Mutating a minibinder against LygB

The target is LygB, from Enterobacteriaceae.

Target sequence: MKNVPESVIAELRQLSGKTRTLCIENNMPCVVSYARDCDDESVSRTLVAYTDSETGAYDRSITAAIMLLKMNEAPPENFISLLKLMECKELVTNAFCSMKNESLH

Starting binder: NEIQAEIAEVQSNIAFAQRRLQNKEQKLQEQIEKLAEEPDESPEERKKRKKKIRRKISNIQNEIDAYQMWLSFLQELLKELQAKLAQ

A model of the two together, with the target as the first chain:
Amino acid sequence: MKNVPESVIAELRQLSGKTRTLCIENNMPCVVSYARDCDDESVSRTLVAYTDSETGAYDRSITAAIMLLKMNEAPPENFISLLKLMECKELVTNAFCSMKNESLH
Amino acid sequence: NEIQAEIAEVQSNIAFAQRRLQNKEQKLQEQIEKLAEEPDESPEERKKRKKKIRRKISNIQNEIDAYQMWLSFLQELLKELQAKLAQ
């Protein structure tokens, strides 16, 4: 990754902050992330996010992305299991998971 | 039955996430204690050391947030599955 001027990073933080504020005000989940190389061989990742399952500001894919982006190591094997359980919860909520209690074949 | 198997899987994932969260909280406390240390060092060495520790703290806090999101989801799913089982 190339060196990015601090003024560009500051502008990106302002834009993503405004984006998050608008999403909160409109009950919309969001995630914005950008990365840059640091001068000490590390990578710095900015993450701006909003989700609230109680207000309905929830999306399975955005939530999974937020969880993944917050991991600084390789995600544990159980992360795939979590993704499948997140799909199952949507099916339970939408009545499709109630059909899992009976064989459809 | 299938609901009971899903409950067991969810409970297993809750236990995993709780263990990971506890581990990360312990690591966070360790870094906070390191940040509070006052070793014999120059002002420039202090600035570099604290910057590195603060970055580690931020990374651990992000991971804690991720496992807390994981737990919140799993606990809600468990509640729904247990309600379905009771029907």

Every structure and outcome here reflects a computational prediction of the interface rather than a laboratory measurement.

Q: The first parent is the starting binder. Its N13 (first helix) hydrogen-bonds to target S81, and its L74 (second helix) rests on target L82. Suppose we introduce N to E at position 13 and L to F at position 74. What happens to binding?

A: It likely weakens greatly, and the parent stays. No reliable pose emerges, so the new charge, the larger ring or both could be responsible.

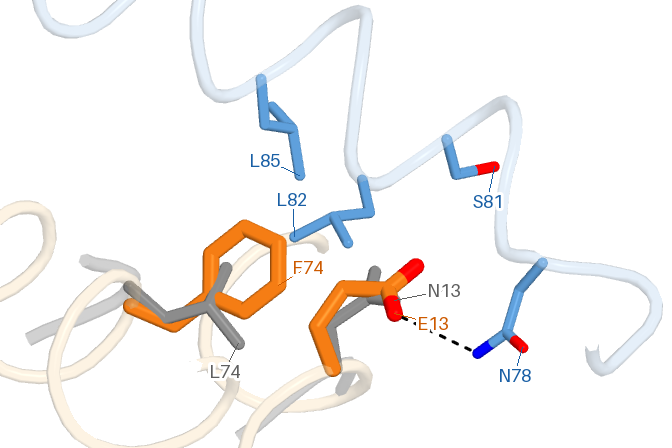
N to E at 13 and L to F at 74, with old side chains gray, new ones orange, and target N78, S81, L82 and L85 blue. In every panel, a dashed line is a polar contact in that particular model; some don't hold up in repeat predictions, and the text doesn't count them.

Q: Binder I3 has no stable contact, while E9 hydrogen-bonds to target S81. With I to V at position 3 and E to D at position 9, is binding tighter or looser?

A: Neither; it is predicted to be about the same, and the parent stays. The shorter D9 only grazes target S81 and L85, suggesting that the hydrogen bond is dispensable.

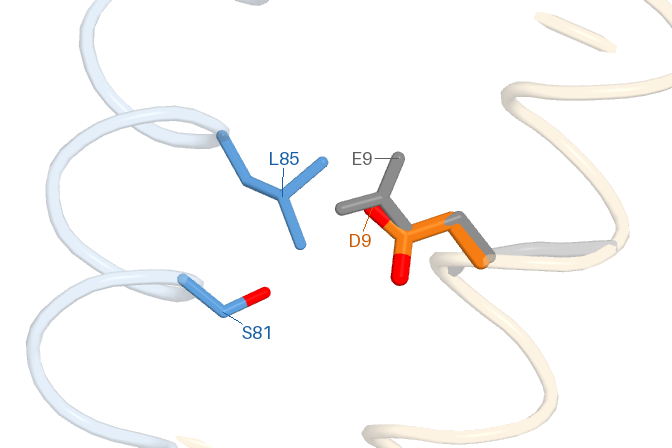
E to D at 9, with target S81 and L85.

Q: On the second helix, E63 hydrogen-bonds to target N72's backbone, M69 touches target I66 and M67, and F73 covers target L82, L85, M86 and K89. If you try E to S at position 63, M to F at position 69 and F to E at position 73, what do you anticipate?

A: A steep predicted decline, so none is kept. With three interface residues changed and no dependable pose, the cause is unclear.

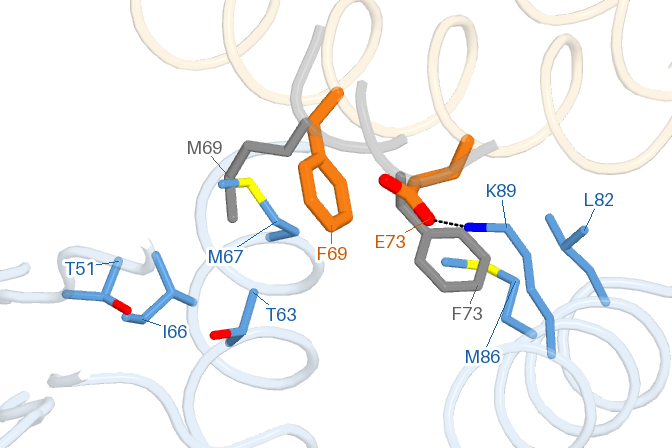
F to E at 73 and M to F at 69, with target I66, M67, L82, M86 and K89.

Q: Binder N62 touches target K70, A66 brushes target M67, K70 and M71, and K84 brushes target V92. Suppose we make N to E at position 62, A to D at position 66 and K to Q at position 84. What follows?

A: Binding probably weakens sharply, and the parent stays. The mutant cannot be placed confidently. D66 may force a charge against two methionines, though its effect is not isolated.

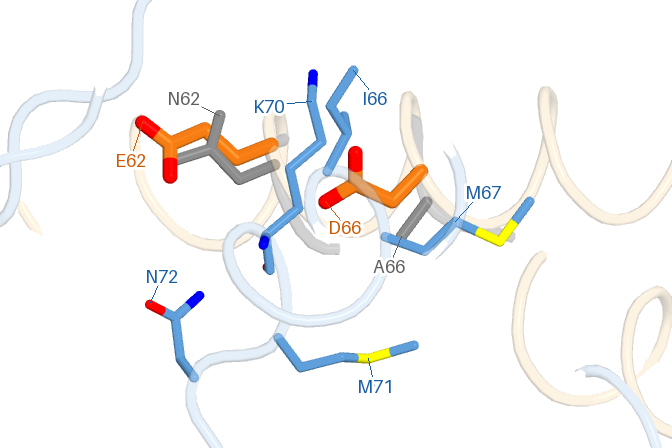
A to D at 66 and N to E at 62, overlaid on the parent's pose beside target M67, K70 and M71.

Q: Binder E6 grazes target C88, F73 covers target L82, L85, M86 and K89, and L77 meets target L85 and K89. Do E to N at position 6, F to E at position 73 and L to I at position 77 tighten or loosen binding?

A: They are predicted to tighten it, and this mutant becomes the parent. Binder E73 hydrogen-bonds to target Y58, forms a salt bridge with K89 and lies against T63 and M86. Binder I77 adds contact with target M86, while binder E80 loses its salt bridge. Glutamate plausibly suits the polar edge of this hydrophobic patch, so the earlier mutant carrying it may have suffered from its other mutations.

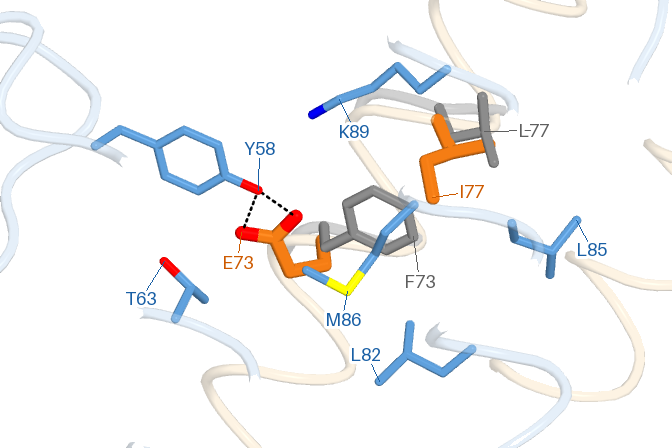
F to E at 73 and L to I at 77, with target Y58, T63, L85, M86 and K89.

Q: Binder N59 makes a backbone hydrogen bond with target N72, and N62 touches target K70. What do you expect from N to L at position 59 and N to Q at position 62?

A: Essentially no predicted change, and the parent stays. All these contacts persist, as is reasonable for a bond that uses the backbone.

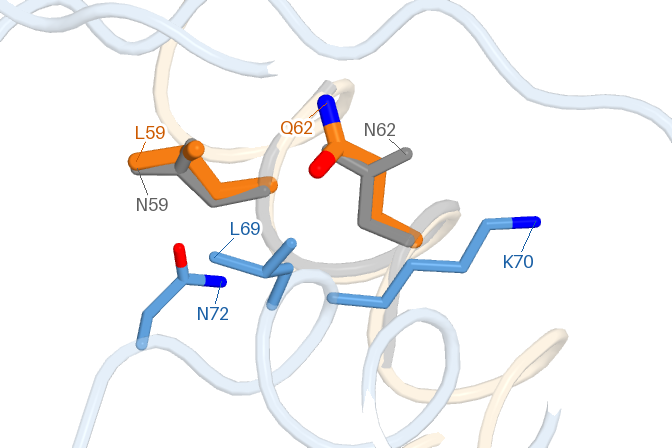
N to L at 59 and N to Q at 62, with target K70 and N72.

Q: Binder A66 sits against target M67 and M71, Y67 against target M71, and I77 against target L85, M86 and K89. Suppose we introduce A to E at position 66, Y to F at position 67 and I to A at position 77. How does binding respond?

A: It probably becomes much weaker, and the parent stays. No trustworthy pose is found. An acid at 66 is again suspect, but shrinking I77 could also remove useful packing.

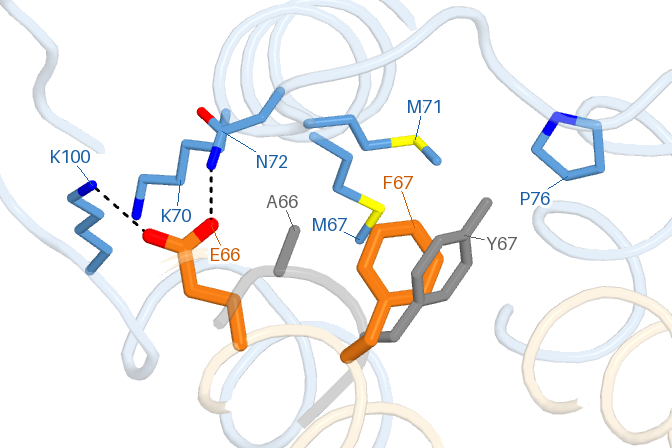
A to E at 66 and Y to F at 67, with target M67, K70 and M71.

Q: Binder I3 lacks a steady partner, and N59 lies against target N72. Is the mutant with I to F at position 3 and N to Y at position 59 tighter or looser than the parent?

A: Neither; modelled binding is similar, and the parent stays. Y59 keeps the backbone bond, and F3 reaches target V92 and F96 without evident benefit.

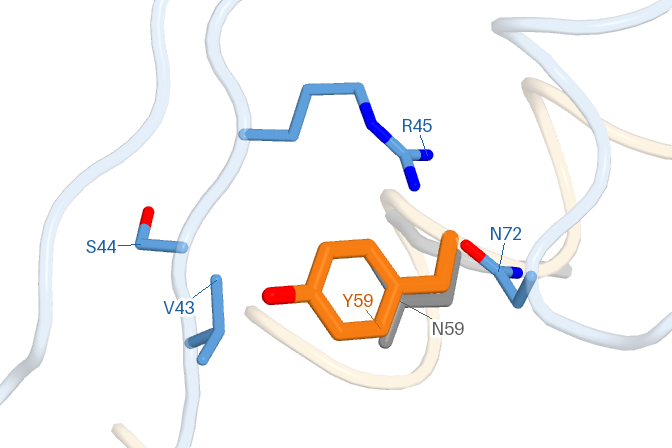
N to Y at 59, with target V43, S44, R45 and N72.

Q: Binder E2 and R54 have no lasting contacts, while N13 hydrogen-bonds to target N78 and S81. If you try E to Q at position 2, N to V at position 13 and R to Q at position 54, what results?

A: Essentially no change in predicted binding, so the parent stays. V13 only skims target N78, S81 and L85, implying that this parent can spare those hydrogen bonds.

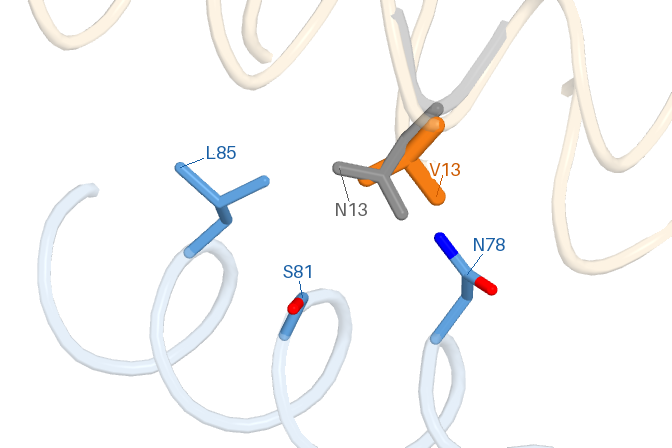
N to V at 13, with target N78, S81 and L85.

Q: Binder L74 rests on target L82, and K84 grazes target V92 and N94. Suppose we make L to A at position 74 and K to L at position 84. What happens?

A: Binding likely improves greatly, and this mutant becomes the parent. A74 has only faint contact with target L82, and L84 with target V92 and F96. Binder N13 switches to target N78's backbone, binder R20 pairs with target E73, and binder A66 meets target K70. The smaller residue at 74 may let the helices settle, and leucine may suit its greasy neighbours, but the two effects cannot be separated.

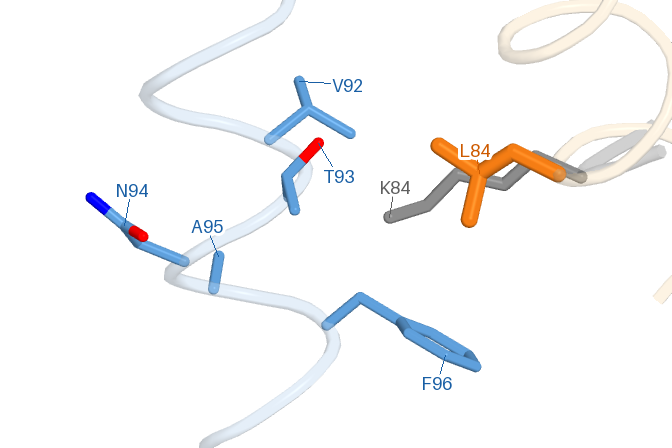
K to L at 84, with target V92, N94 and F96.

Q: Binder N62 touches target K70, D65 forms a salt bridge with it, and I77 meets target L85, M86 and K89. Do N to D at position 62, D to N at position 65 and I to Y at position 77 tighten or loosen binding?

A: The prediction is far looser, and the parent stays. D62 still touches target K70, but N65 offers only a hydrogen bond in place of the salt bridge. Y77 leaves target M86 and reaches C88 and V92. Lost charge pairing or extra bulk could explain the drop.

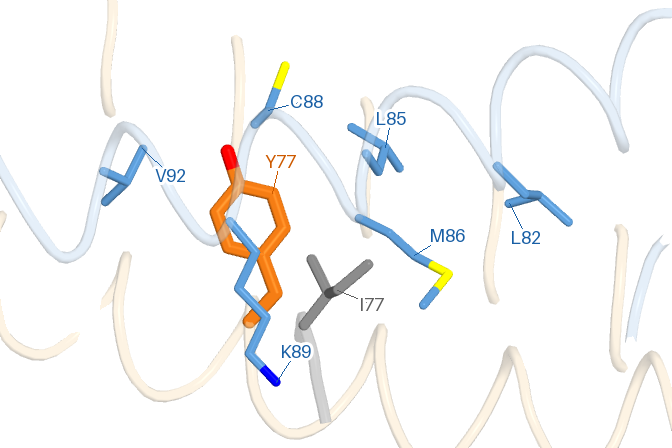
I to Y at 77, with target L85, M86, C88, K89 and V92.

Q: Binder E9 contacts target S81 and L85, R20 pairs with target E73, and L84 skims target V92 and F96. What do you anticipate from E to Y at position 9, R to F at position 20 and L to F at position 84?

A: A large predicted decline, so the parent stays. Y9 still bonds to target S81 and F84 meets target T93 and F96, but F20 has no steady partner. Binder R20's and K24's salt bridges to target E73 both vanish, which may outweigh the new packing.

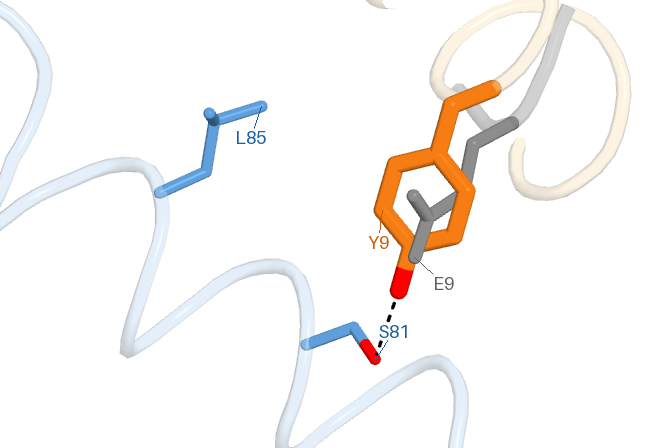
E to Y at 9, with target S81 and L85.

Q: Binder E73 hydrogen-bonds to target Y58 and touches T63 and M86, while L84 skims target V92 and F96. Suppose we introduce E to D at position 73 and L to Y at position 84. What becomes of binding?

A: It probably weakens greatly, and the parent stays. D73 keeps target Y58 but loses T63 and M86, and Y84 moves to target M99. Aspartate may be too short, or the ring at 84 may shift the helix.

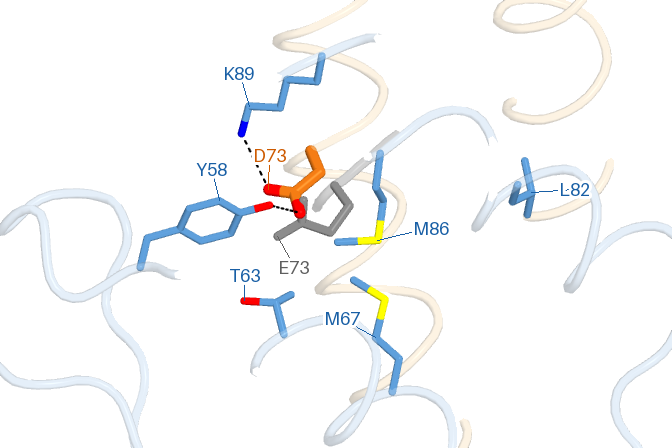
E to D at 73, with target Y58, T63 and M86.

Q: Binder N13 hydrogen-bonds to target N78's backbone, and E63 bonds to target N72 near the like-charged target E73. With N to Y at position 13 and E to N at position 63, is binding tighter or looser?

A: Much looser in the prediction, and the parent stays. Y13 spreads over target N78, S81, L82 and L85, and N63 bonds to the backbone of target K70 and M71. Binder E9, V10 and N59 all lose interactions, so the new contacts may come at the cost of the overall fit.

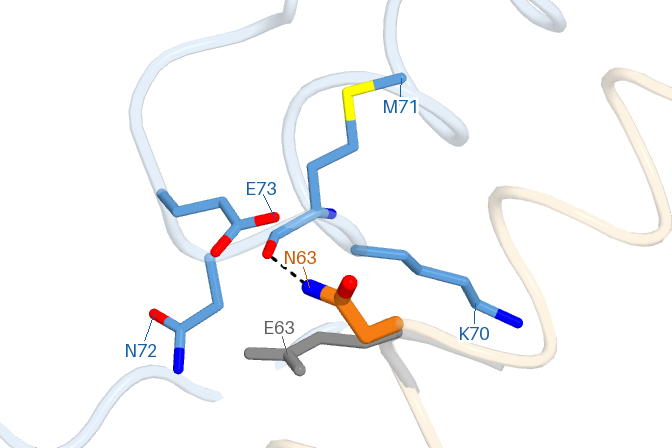
E to N at 63, with target K70, M71, N72 and E73.

Q: Binder K24 pairs with target E73, M69 lies on target I66 and M67, and E76 grazes target K89. If you try K to F at position 24, M to K at position 69 and E to L at position 76, what do you expect?

A: A severe predicted decline, and the parent stays. No convincing pose forms. Removing a salt bridge and putting lysine on a hydrophobic patch are both plausible causes.

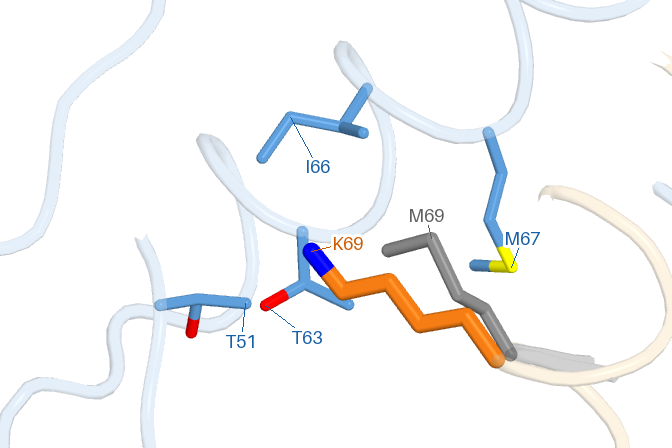
M to K at 69, overlaid on the parent's pose beside target T63, I66 and M67.

Q: Binder N62 touches target K70, E63 bonds to target N72, and E73 bonds to target Y58. Suppose we make N to E at position 62, E to Y at position 63 and E to R at position 73. What follows?

A: Binding likely weakens drastically, so none is kept. The pose is uncertain. Arginine at 73 could be repelled by target K89, although the other mutations may contribute.

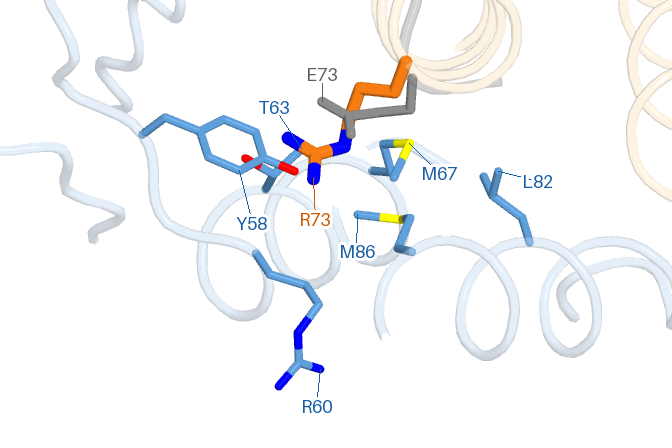
E to R at 73, overlaid on the parent's pose beside target Y58, R60, T63 and M86.

Q: Binder N13 bonds to target N78's backbone, and W70 spans target M71, P76, N78, F79 and L82. Do N to Q at position 13 and W to Y at position 70 tighten or loosen binding?

A: They are predicted to loosen it, and the parent stays. Q13 keeps its bond. Y70 also bonds to target N78's backbone but loses M71 and P76, suggesting that the smaller ring underfills this pocket.

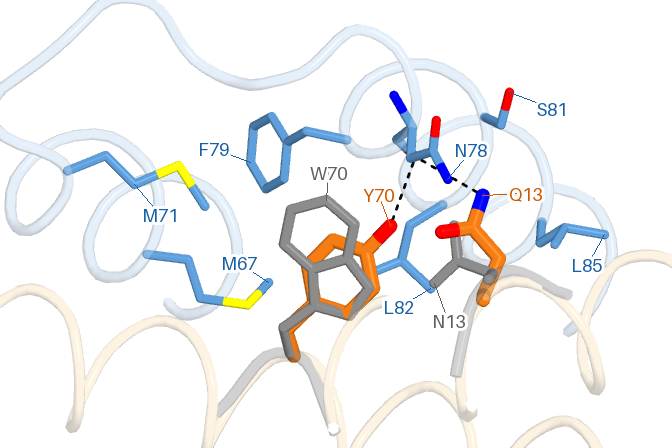
W to Y at 70 and N to Q at 13, with target M71, N78, F79 and L82.

Q: Binder F16 rests on target P76 and N78, A74 grazes target L82, and the terminal Q87 touches target F96. What do you anticipate from F to M at position 16, A to L at position 74 and Q to N at position 87?

A: A major predicted decline, and the parent stays. M16 loses target P76, N87 loses target F96, and L74 presses on target L82 again. The contacts that binder N13, R20 and A66 gained when alanine arrived at 74 disappear, hinting that a small residue there matters.

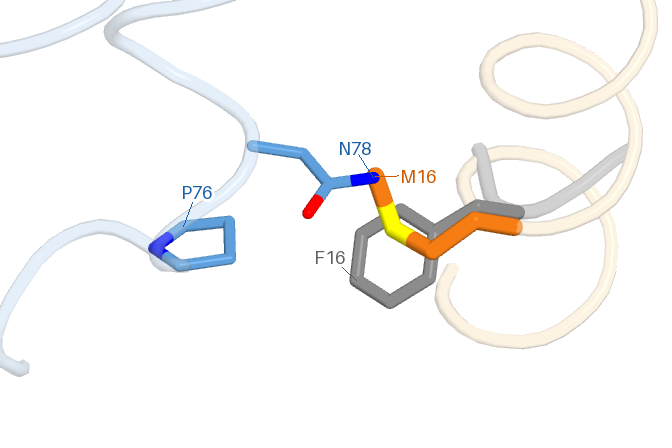
F to M at 16, with target P76 and N78.

Q: Binder E33 has no stable contact, N62 touches target K70, and E80 touches target K89. Suppose we introduce E to A at position 33, N to D at position 62 and E to V at position 80. What happens?

A: Binding likely improves, and all three are kept. D62 and V80 touch the same lysines and A33 has no partner, so the contacts do not explain the gain. D62 may add attraction to target K70, though it also appeared in a much poorer mutant that lacked D65.

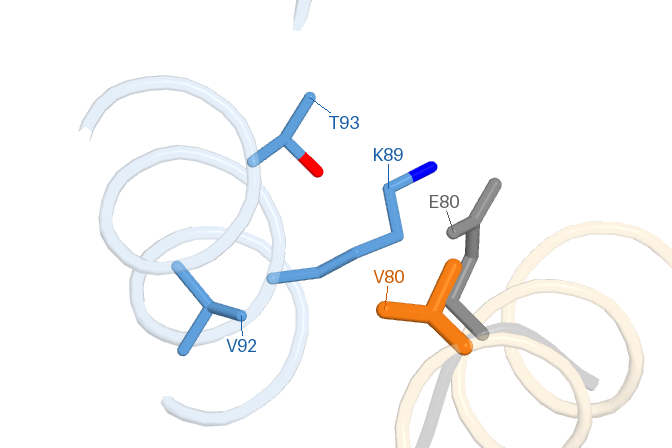
E to V at 80, with target K89, V92 and T93.

That last mutant is the best overall, with a confidently modelled interface and far better predicted binding than the start.

Final binder: NEIQANIAEVQSNIAFAQRRLQNKEQKLQEQIAKLAEEPDESPEERKKRKKKIRRKISNIQDEIDAYQMWLSEAQEILKVLQALLAQ

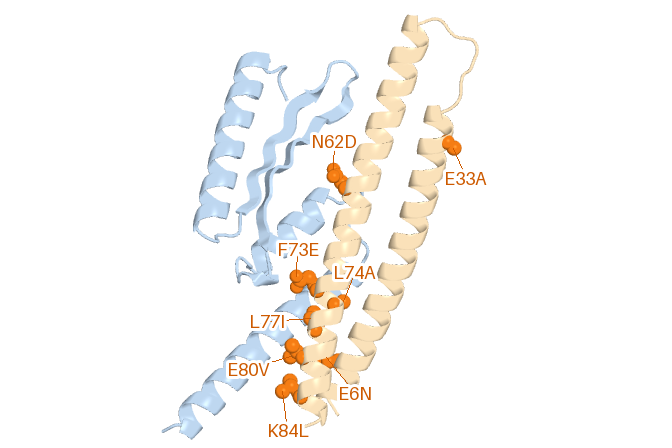
The final complex, with the target pale blue, the binder pale orange and side chains that differ from the start as orange spheres.

The predictions favor a hydrophobic centre on the binder's second helix: tryptophan at 70 in the pocket of target M71, P76, F79 and L82, methionine at 69 on target I66 and M67, and isoleucine at 77 on target L85 and M86. They favor alanine at 66 and 74, and moderately sized nonpolar residues at 80 and 84. From the first helix, F16 covers target P76 and N78.

Around this centre they favor glutamate at 73, long enough to reach target Y58 while lying against T63 and M86, aspartates at 62 and 65 by target K70, and glutamate at 63 by target N72. Binder R55 pairs with target D40, and basic residues at 20 and 24 appear to suit target E73. Positions 3 and 59 seem tolerant.

The predictions discourage acids at 66, bulk at 74, lysine at 69, aspartate or arginine at 73, a smaller ring at 70, and aromatic rings at 13, 77 or 84. All of these appear alongside other mutations, so each warning remains an inference.